Side-chain replacements in a minibinder against an M15 family peptidase

This site on an M15 family peptidase from Hyphomicrobiales posed a mixed chemical problem. Its helices presented leucines, alanines and other nonpolar residues close to several arginines and lysines, so a binder had to cover greasy surface without burying charges unpaired. Nothing was assayed, and all structures and effects on binding were predicted by a model.

Target sequence: MTDYANGGLRQYLAAITDRKFCEGVKYSDQQLRADRAGAHPDVIEFGRLLVKRMRRLNVPMYEHCMWRTMADQQAAYVLGNSKAKPGQSPHNFGCAVDVIHGVRGWQLSAAQWSIVGHVGKELAAQRGFKMIWGGDWKFYDPAHWELTEWRAKKIERIG

Starting minibinder, 80 residues: SDLERRLYALLDSPDIAVFEAAAAGLARIDPEGLADSPIGNSLFEAAARAGTPEAQLERSNIFWKYFFNSVLSSIPDDDD

Structure prediction before any mutation:
């Protein structure tokens, strides 16, 4: 007789919760990390709501990156932190947001990242955001969310 | 039941198509398709214990395809 496991999803979710960190000053400061000014309004709102929904689960996600300048993109490319050259990333045009864990950074298991991915996909469906999650990619990038057809939605940043 | 037991055994298959068929079968015998049900929790655990991150991802995506998540549905829908 097969013994049913208890606590599967709940156990994996519980391992990334941290109510104390969510209430702390470091987490509040992390909310200021990303440069959001003038990015696509759907990206701004999607990022805000994803973080808020995860916070209600006591999972301290935050927006690590939204805008990335062409110079910063070049640096990321040279260092191997991005496969995109300057002008080839939706981050260069206000069309993407990276969301990571305030304590663990990128160090969630694939199963734990799928929880974040599911919350983001439900959010997008409920609010009508047209988002793509990098966690579904062959070149796995689970922090990354971008607008569908972002090349048609580019915002050119002045300054 | 014997069907349930046989479906659970297929979750250890290295073949993703066999895993998905088992997941689909388990979802059919769980009439509510609840992610935190005993069946849903067992499926998520099987996906999470796969031997590589790539296998874990593939199997977790199959899990979310077939199961609603009552734990996450308790999140207040306060988006303002």
């Amino acid at each position: 007789m097969t013994d049913y496991a208890n606590g599967g999803l709940r156990q994996y979710l519980a391992a990334i919760t941290d109510r104390k960190f969510c209430e702390g000053v470091k987490y509040s400061d992390q909310q200021l990390r990303a440069d959001r000014a003038g990015a696509h309004p759907d990206v701004i709102e999607f990022g805000r709501l994803l973080v808020k929904r995860m916070r209600r689960l006591n999972v301290p996600m935050y927006e690590h990156c939204m805008w990335r300048t062409m110079a910063d993109q070049q640096a990321a490319y040279v260092l191997g932190n991005s496969k995109a050259k300057p002008g080839q990333s939706p981050h260069n045009f206000g069309c993407a947001v990276d969301v990571i864990h305030g304590v663990r950074g990128w160090q969630l298991s694939a199963a734990q990242w799928s929880i974040v991915g599911h919350v983001g996909k439900e959010l997008a469906a409920q609010r009508g955001f047209k988002m793509i999650w990098g966690g579904d990619w062959k070149f796995y990038d689970p922090a990354h969310w971008e607008l569908t057809e972002w090349r048609a939605k580019k915002i050119e940043r002045i300054g | 039941s014997d069907l349930e037991r046989r479906l659970y055994a297929l979750l250890d298959s290295p073949d993703i198509a066999v895993f998905e068929a088992a997941a689909a079968g388990l979802a059919r015998i769980d009439p509510e398709g609840l992610a935190d049900s005993p069946i849903g929790n067992s499926l998520f655990e099987a996906a999470a214990r796969a031997g590589t991150p790539e296998a874990q991802l593939e199997r977790s995506n199959i899990f979310w395809k077939y199961f609603f998540n009552s734990v996450l549905s308790s999140i207040p829908d306060d988006d303002d």

Each mutant was compared with its parent, the best design at that point, and every replacement was in the binder.

Replacing W with K at position 64 placed the mutant far below the parent in predicted binding. From helix 4, the tryptophan had lain against target L9, S114, I115 and H118 and hydrogen-bonded to S114. The mutant could not be placed reliably, but a flexible, charged lysine was probably a poor substitute for a broad ring on this largely nonpolar patch.

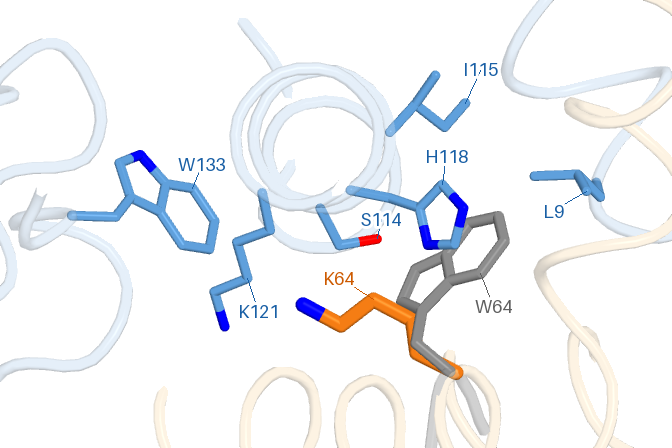
W to K at position 64, with the old side chain gray, the new one orange, and target residues including L9, S114, I115 and H118 blue. These views use one predicted model apiece and draw its polar contacts as dashes; the text counts only contacts that most of the models share.

When Q to G at position 56 was introduced, the predicted verdict was impairment. This helix 4 glutamine had only grazed target S109, A110 and A111, and the mutant's binding geometry was uncertain, so contacts explained little. Glycine may have loosened the helix.

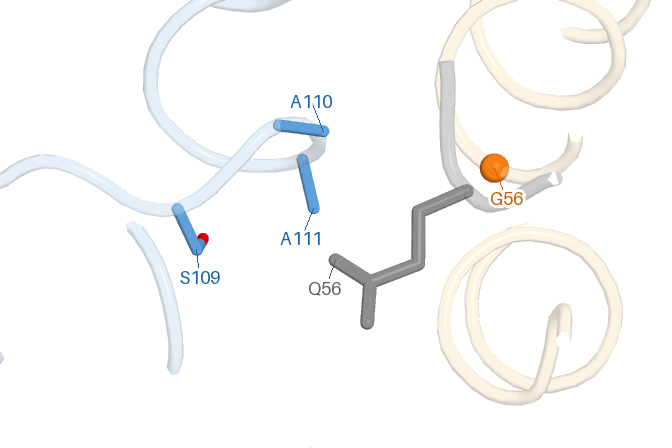
Q to G at position 56, beside target S109, A110 and A111.

A to S at position 48 weakened modelled binding. The alanine, in helix 3, had rested against target Y12. No dependable complex emerged with serine, whose hydroxyl was perhaps costly to bury against the aromatic ring.

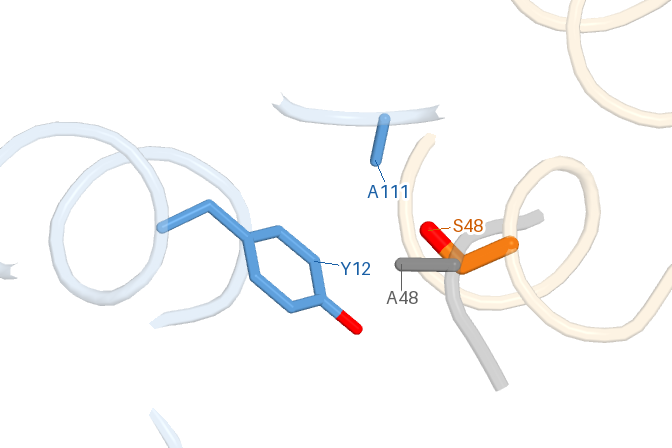
A to S at position 48, with target Y12 and A111.

Predicted engagement of the target stayed about the same with P to A at position 76. In the binder's tail, proline had leaned on target R56, whereas alanine only brushed R53 and Q126. Binder L72 lost target V119, and binder D78 its salt bridge to K52, but new helix 4 contacts with target A110, W133 and D136 may have compensated. The parent was kept.

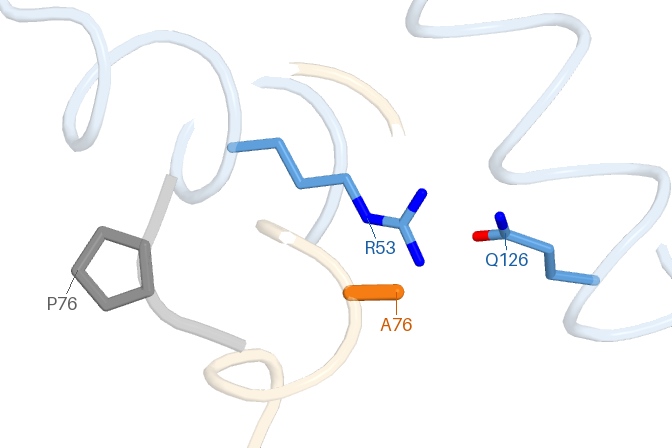
P to A at position 76, with the old binder laid onto the new pose, near target R53 and Q126.

The prediction for S to R at position 42 put it above the parent. The helix 3 serine had hydrogen-bonded to the backbone of target A5, while arginine lay against target Y4. A long side chain meeting an aromatic ring plausibly outweighed both that bond and the lost salt bridge between binder D78 and target K52. This mutant became the parent.

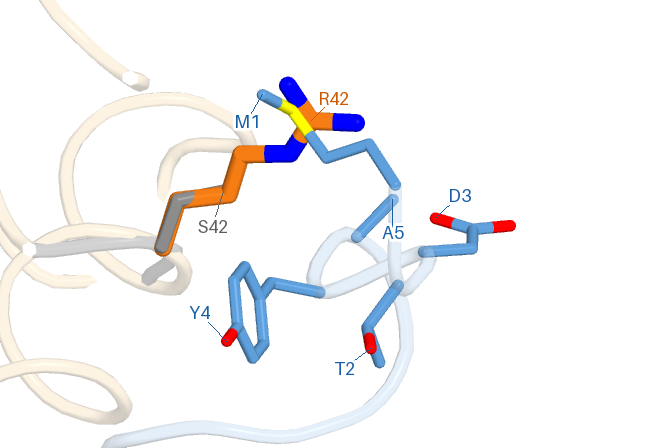
S to R at position 42, beside target residues M1 through A5.

With S to L at position 60, the computed verdict was a large improvement. Serine had scarcely reached target A111 and S114 from helix 4, but leucine settled against both and against A110. It probably filled the space over these small residues and buried more nonpolar surface, one turn from binder W64. Although the tail gave up contacts with target R56 and R48, the replacement was carried forward.

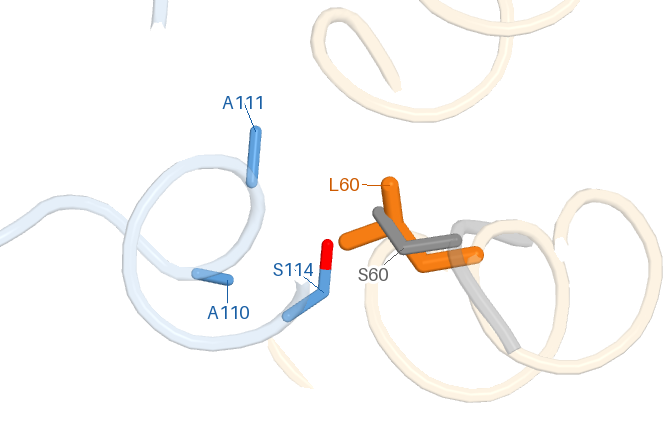
S to L at position 60, with target A110, A111 and S114.

N to D at position 69 left predicted binding essentially unchanged. The helix 5 asparagine had no lasting partner, while aspartate touched and hydrogen-bonded to target H118. Meanwhile helix 3 gained a contact with target G8 and lost others with Y4, L9 and I115, which may have cancelled any benefit. Asparagine stayed.

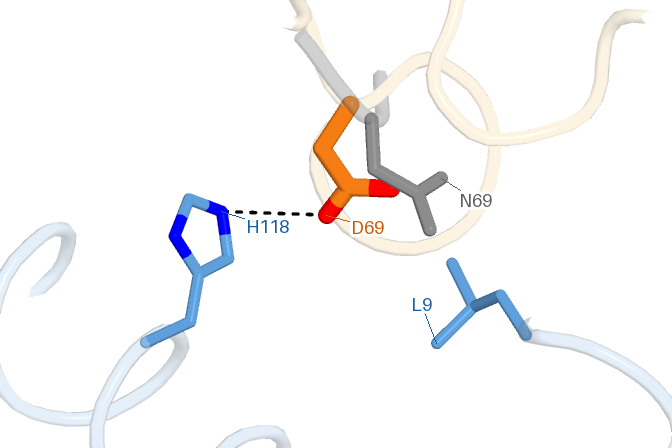
N to D at position 69, with target L9 and H118.

Modelled engagement persisted at about the same level with D to N at position 77. In the parent, this tail aspartate touched target L49 and formed salt bridges with R53 and R127, whereas neutral asparagine only skimmed R53. Those bridges apparently added little, as is common for charge pairs exposed to water. The replacement was not kept.

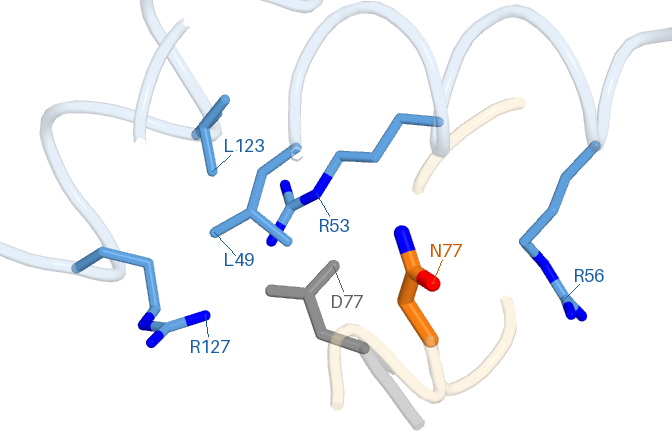
D to N at position 77, near target L49, R53 and R127.

A mutant combining F to Q at position 44 with P to V at position 76 fell far below the parent in predicted binding. The helix 3 phenylalanine had nestled among target G8, L9, Y12, A111 and I115, and the proline's backbone had hydrogen-bonded to target R56. The new contacts could not be assigned with confidence. Since position 76 had tolerated alanine, a polar amide in place of the ring was the likelier cause, though neither replacement was tested alone.

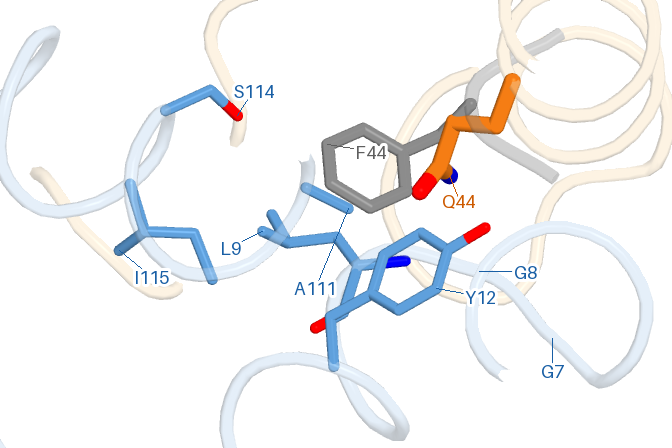
F to Q at position 44, among target G8, L9, Y12, A111 and I115.

For D to E at position 77, the predicted verdict was no appreciable change. The longer glutamate kept the charge but lost the contacts with target L49, R53 and R127, only grazing R56. Binder D78 picked up L49 and the R53 salt bridge, suggesting that the tail's acids could stand in for one another. The parent remained.

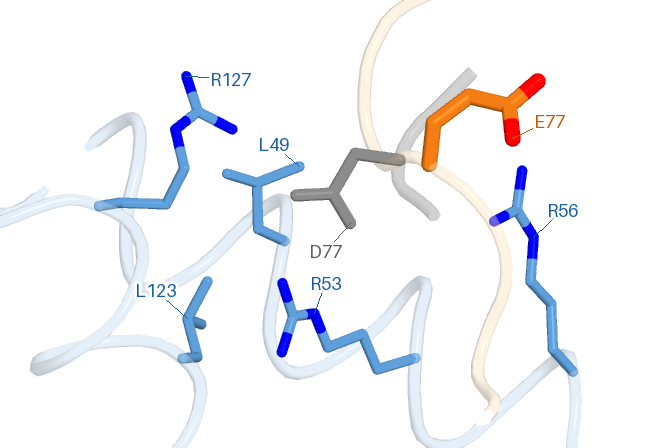
D to E at position 77, near target L49, R53, R56 and R127.

N to S at position 41 made little difference to computed binding. From helix 3, asparagine had touched target Y4, G7 and G8 and hydrogen-bonded to the backbone of Y4, G7 and L9. Serine made only glancing contact with G7 and G8, and binder E45 lost target Y4. The hydrogen bonds thus seemed dispensable, although serine was not adopted.

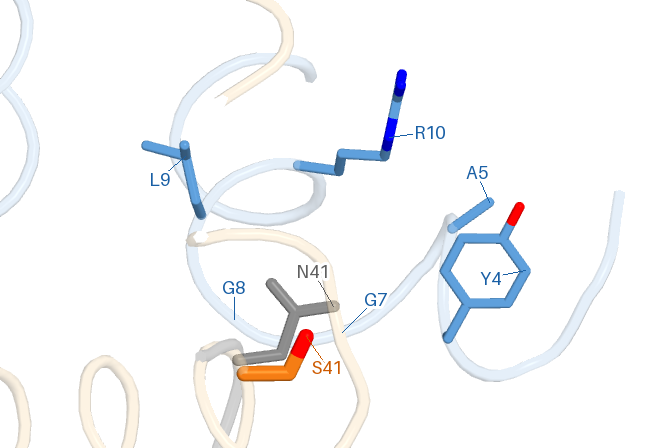
N to S at position 41, beside target Y4, G7, G8 and L9.

Predicted engagement waned with N to H at position 41. Histidine touched target Y4, G7, G8 and R10 but kept only the backbone bond to G7. Despite gains elsewhere, binder F44 lost target I115 and binder E45 lost Y4. Because the smaller serine had been tolerated, crowding by the ring was a more plausible cause than missing hydrogen bonds.

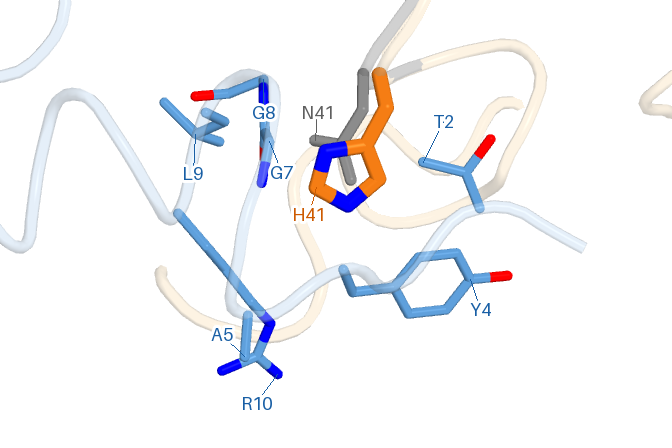
N to H at position 41, beside target Y4, G7, G8 and R10.

Together, L to F at position 57 and L to P at position 72 ranked far below the parent in the predictions. Binder L57, in helix 4, had contacted target A110 and Y140, while binder L72 had covered the target's L57, H118 and V119. The mutant gave no trustworthy arrangement. Proline may have disrupted helix 5 and its packing, but a penalty from phenylalanine could not be excluded.

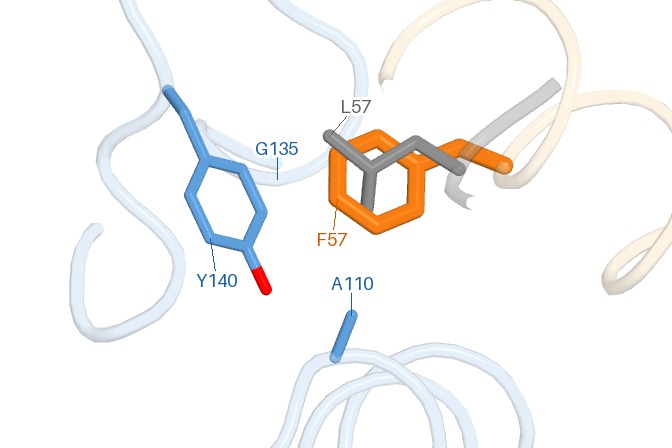
L to F at position 57, with target A110, G135 and Y140.

When L to R at position 57 and S to L at position 74 were introduced, the modelled verdict was improvement. Arginine kept the contact with target Y140 but not A110. In helix 5, leucine just reached target L13, where serine had lacked a stable partner, and binder E45 lost target Y4. These modest shifts did not explain the gain, and neither replacement could be credited alone. Both passed into the new parent.

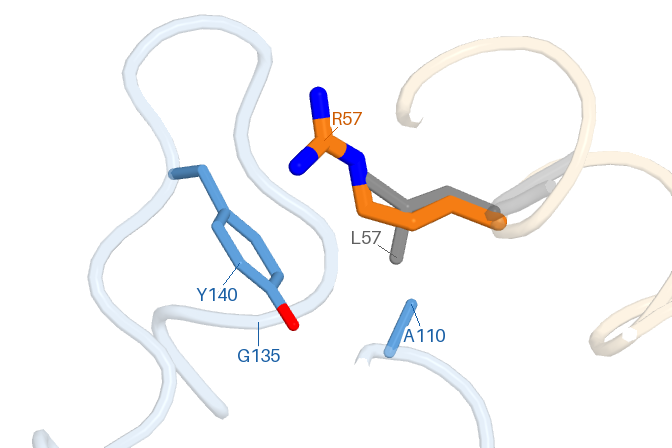
L to R at position 57, with target A110, G135 and Y140.

G to V at position 40 greatly strengthened predicted binding. Glycine had made no persistent contact, and valine only brushed target L9, too little to account for the effect. Binder N41 and W64 gained hydrogen bonds to the backbone of target R10 and S114, respectively, and binder P76 again leaned on R56, while a salt bridge to target R10 and a hydrogen bond to Y4 disappeared. Removing a flexible glycine may have steadied helix 3 and seated its neighbours better. Valine was carried forward.

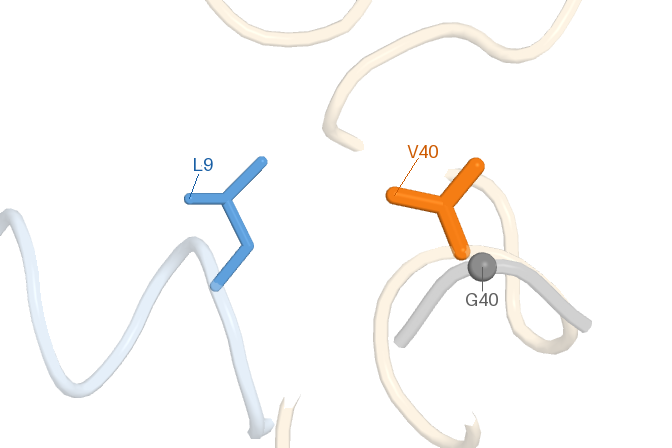
G to V at position 40, near target L9.

On this parent, computed engagement held about steady with N to S at position 41. Serine gave up asparagine's bonds to the backbone of target L9 and R10 and lightly touched Y4, G8 and L9. Binder D36 regained its salt bridge with target R10, which binder L74 also contacted, possibly offsetting the loss. Asparagine was retained.

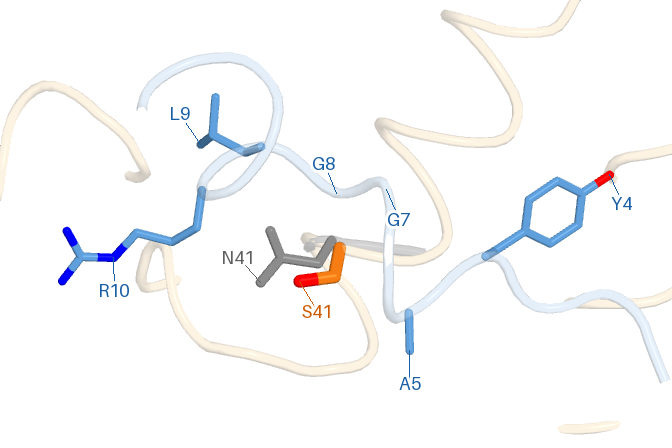
N to S at position 41, with target Y4, G8, L9 and R10.

F to P at position 68, paired with I to V at position 75, came out roughly level with the parent in predicted binding. Loop residue 68 hydrogen-bonded to target H118 through its backbone, which proline could also do. The shorter valine kept target R53 and L57 but no longer reached R56 or V119. Enough contact apparently survived, and the parent stood.

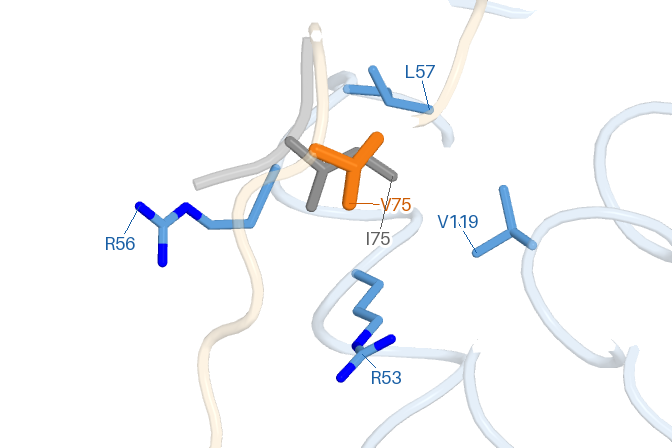
I to V at position 75, among target R53, R56, L57 and V119.

The best design overall carried G to V at position 40, S to R at position 42, L to R at position 57, S to L at position 60 and S to L at position 74. It was predicted to bind far better than the start, with a confidently modelled interface.

Final sequence: SDLERRLYALLDSPDIAVFEAAAAGLARIDPEGLADSPIVNRLFEAAARAGTPEAQRERLNIFWKYFFNSVLSLIPDDDD

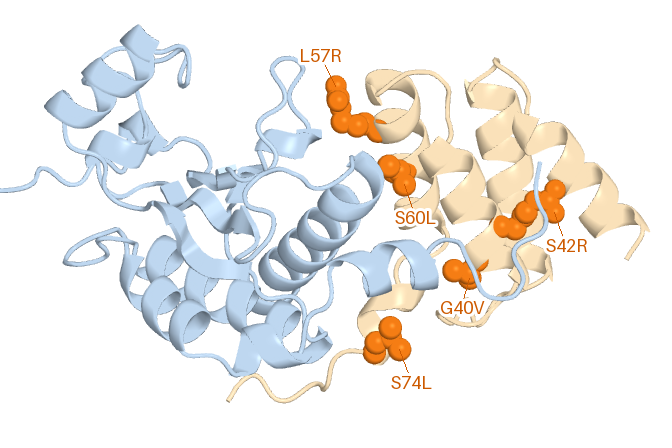
The whole final complex, with the target pale blue, the binder pale orange and the side chains that differ from the start as orange spheres.

The predictions favored a nonpolar core, with binder F44 and W64 spreading their rings over target L9 and I115, A48 against target Y12, and L60 covering target A110, A111 and S114. Binder L72 and I75 extended the packing toward target V119. Around that core, the predictions preferred valine to glycine at position 40, arginine to serine at position 42, and R57 with L74 as a pair. An acidic tail faced target R53 and R127, though the charge at binder position 77 was dispensable, and position 41 accepted asparagine or serine. They disfavored lysine at position 64, serine at 48, histidine at 41 and glycine at 56. Glutamine at position 44 and proline at 72 also looked best avoided, although each was seen only alongside a second replacement.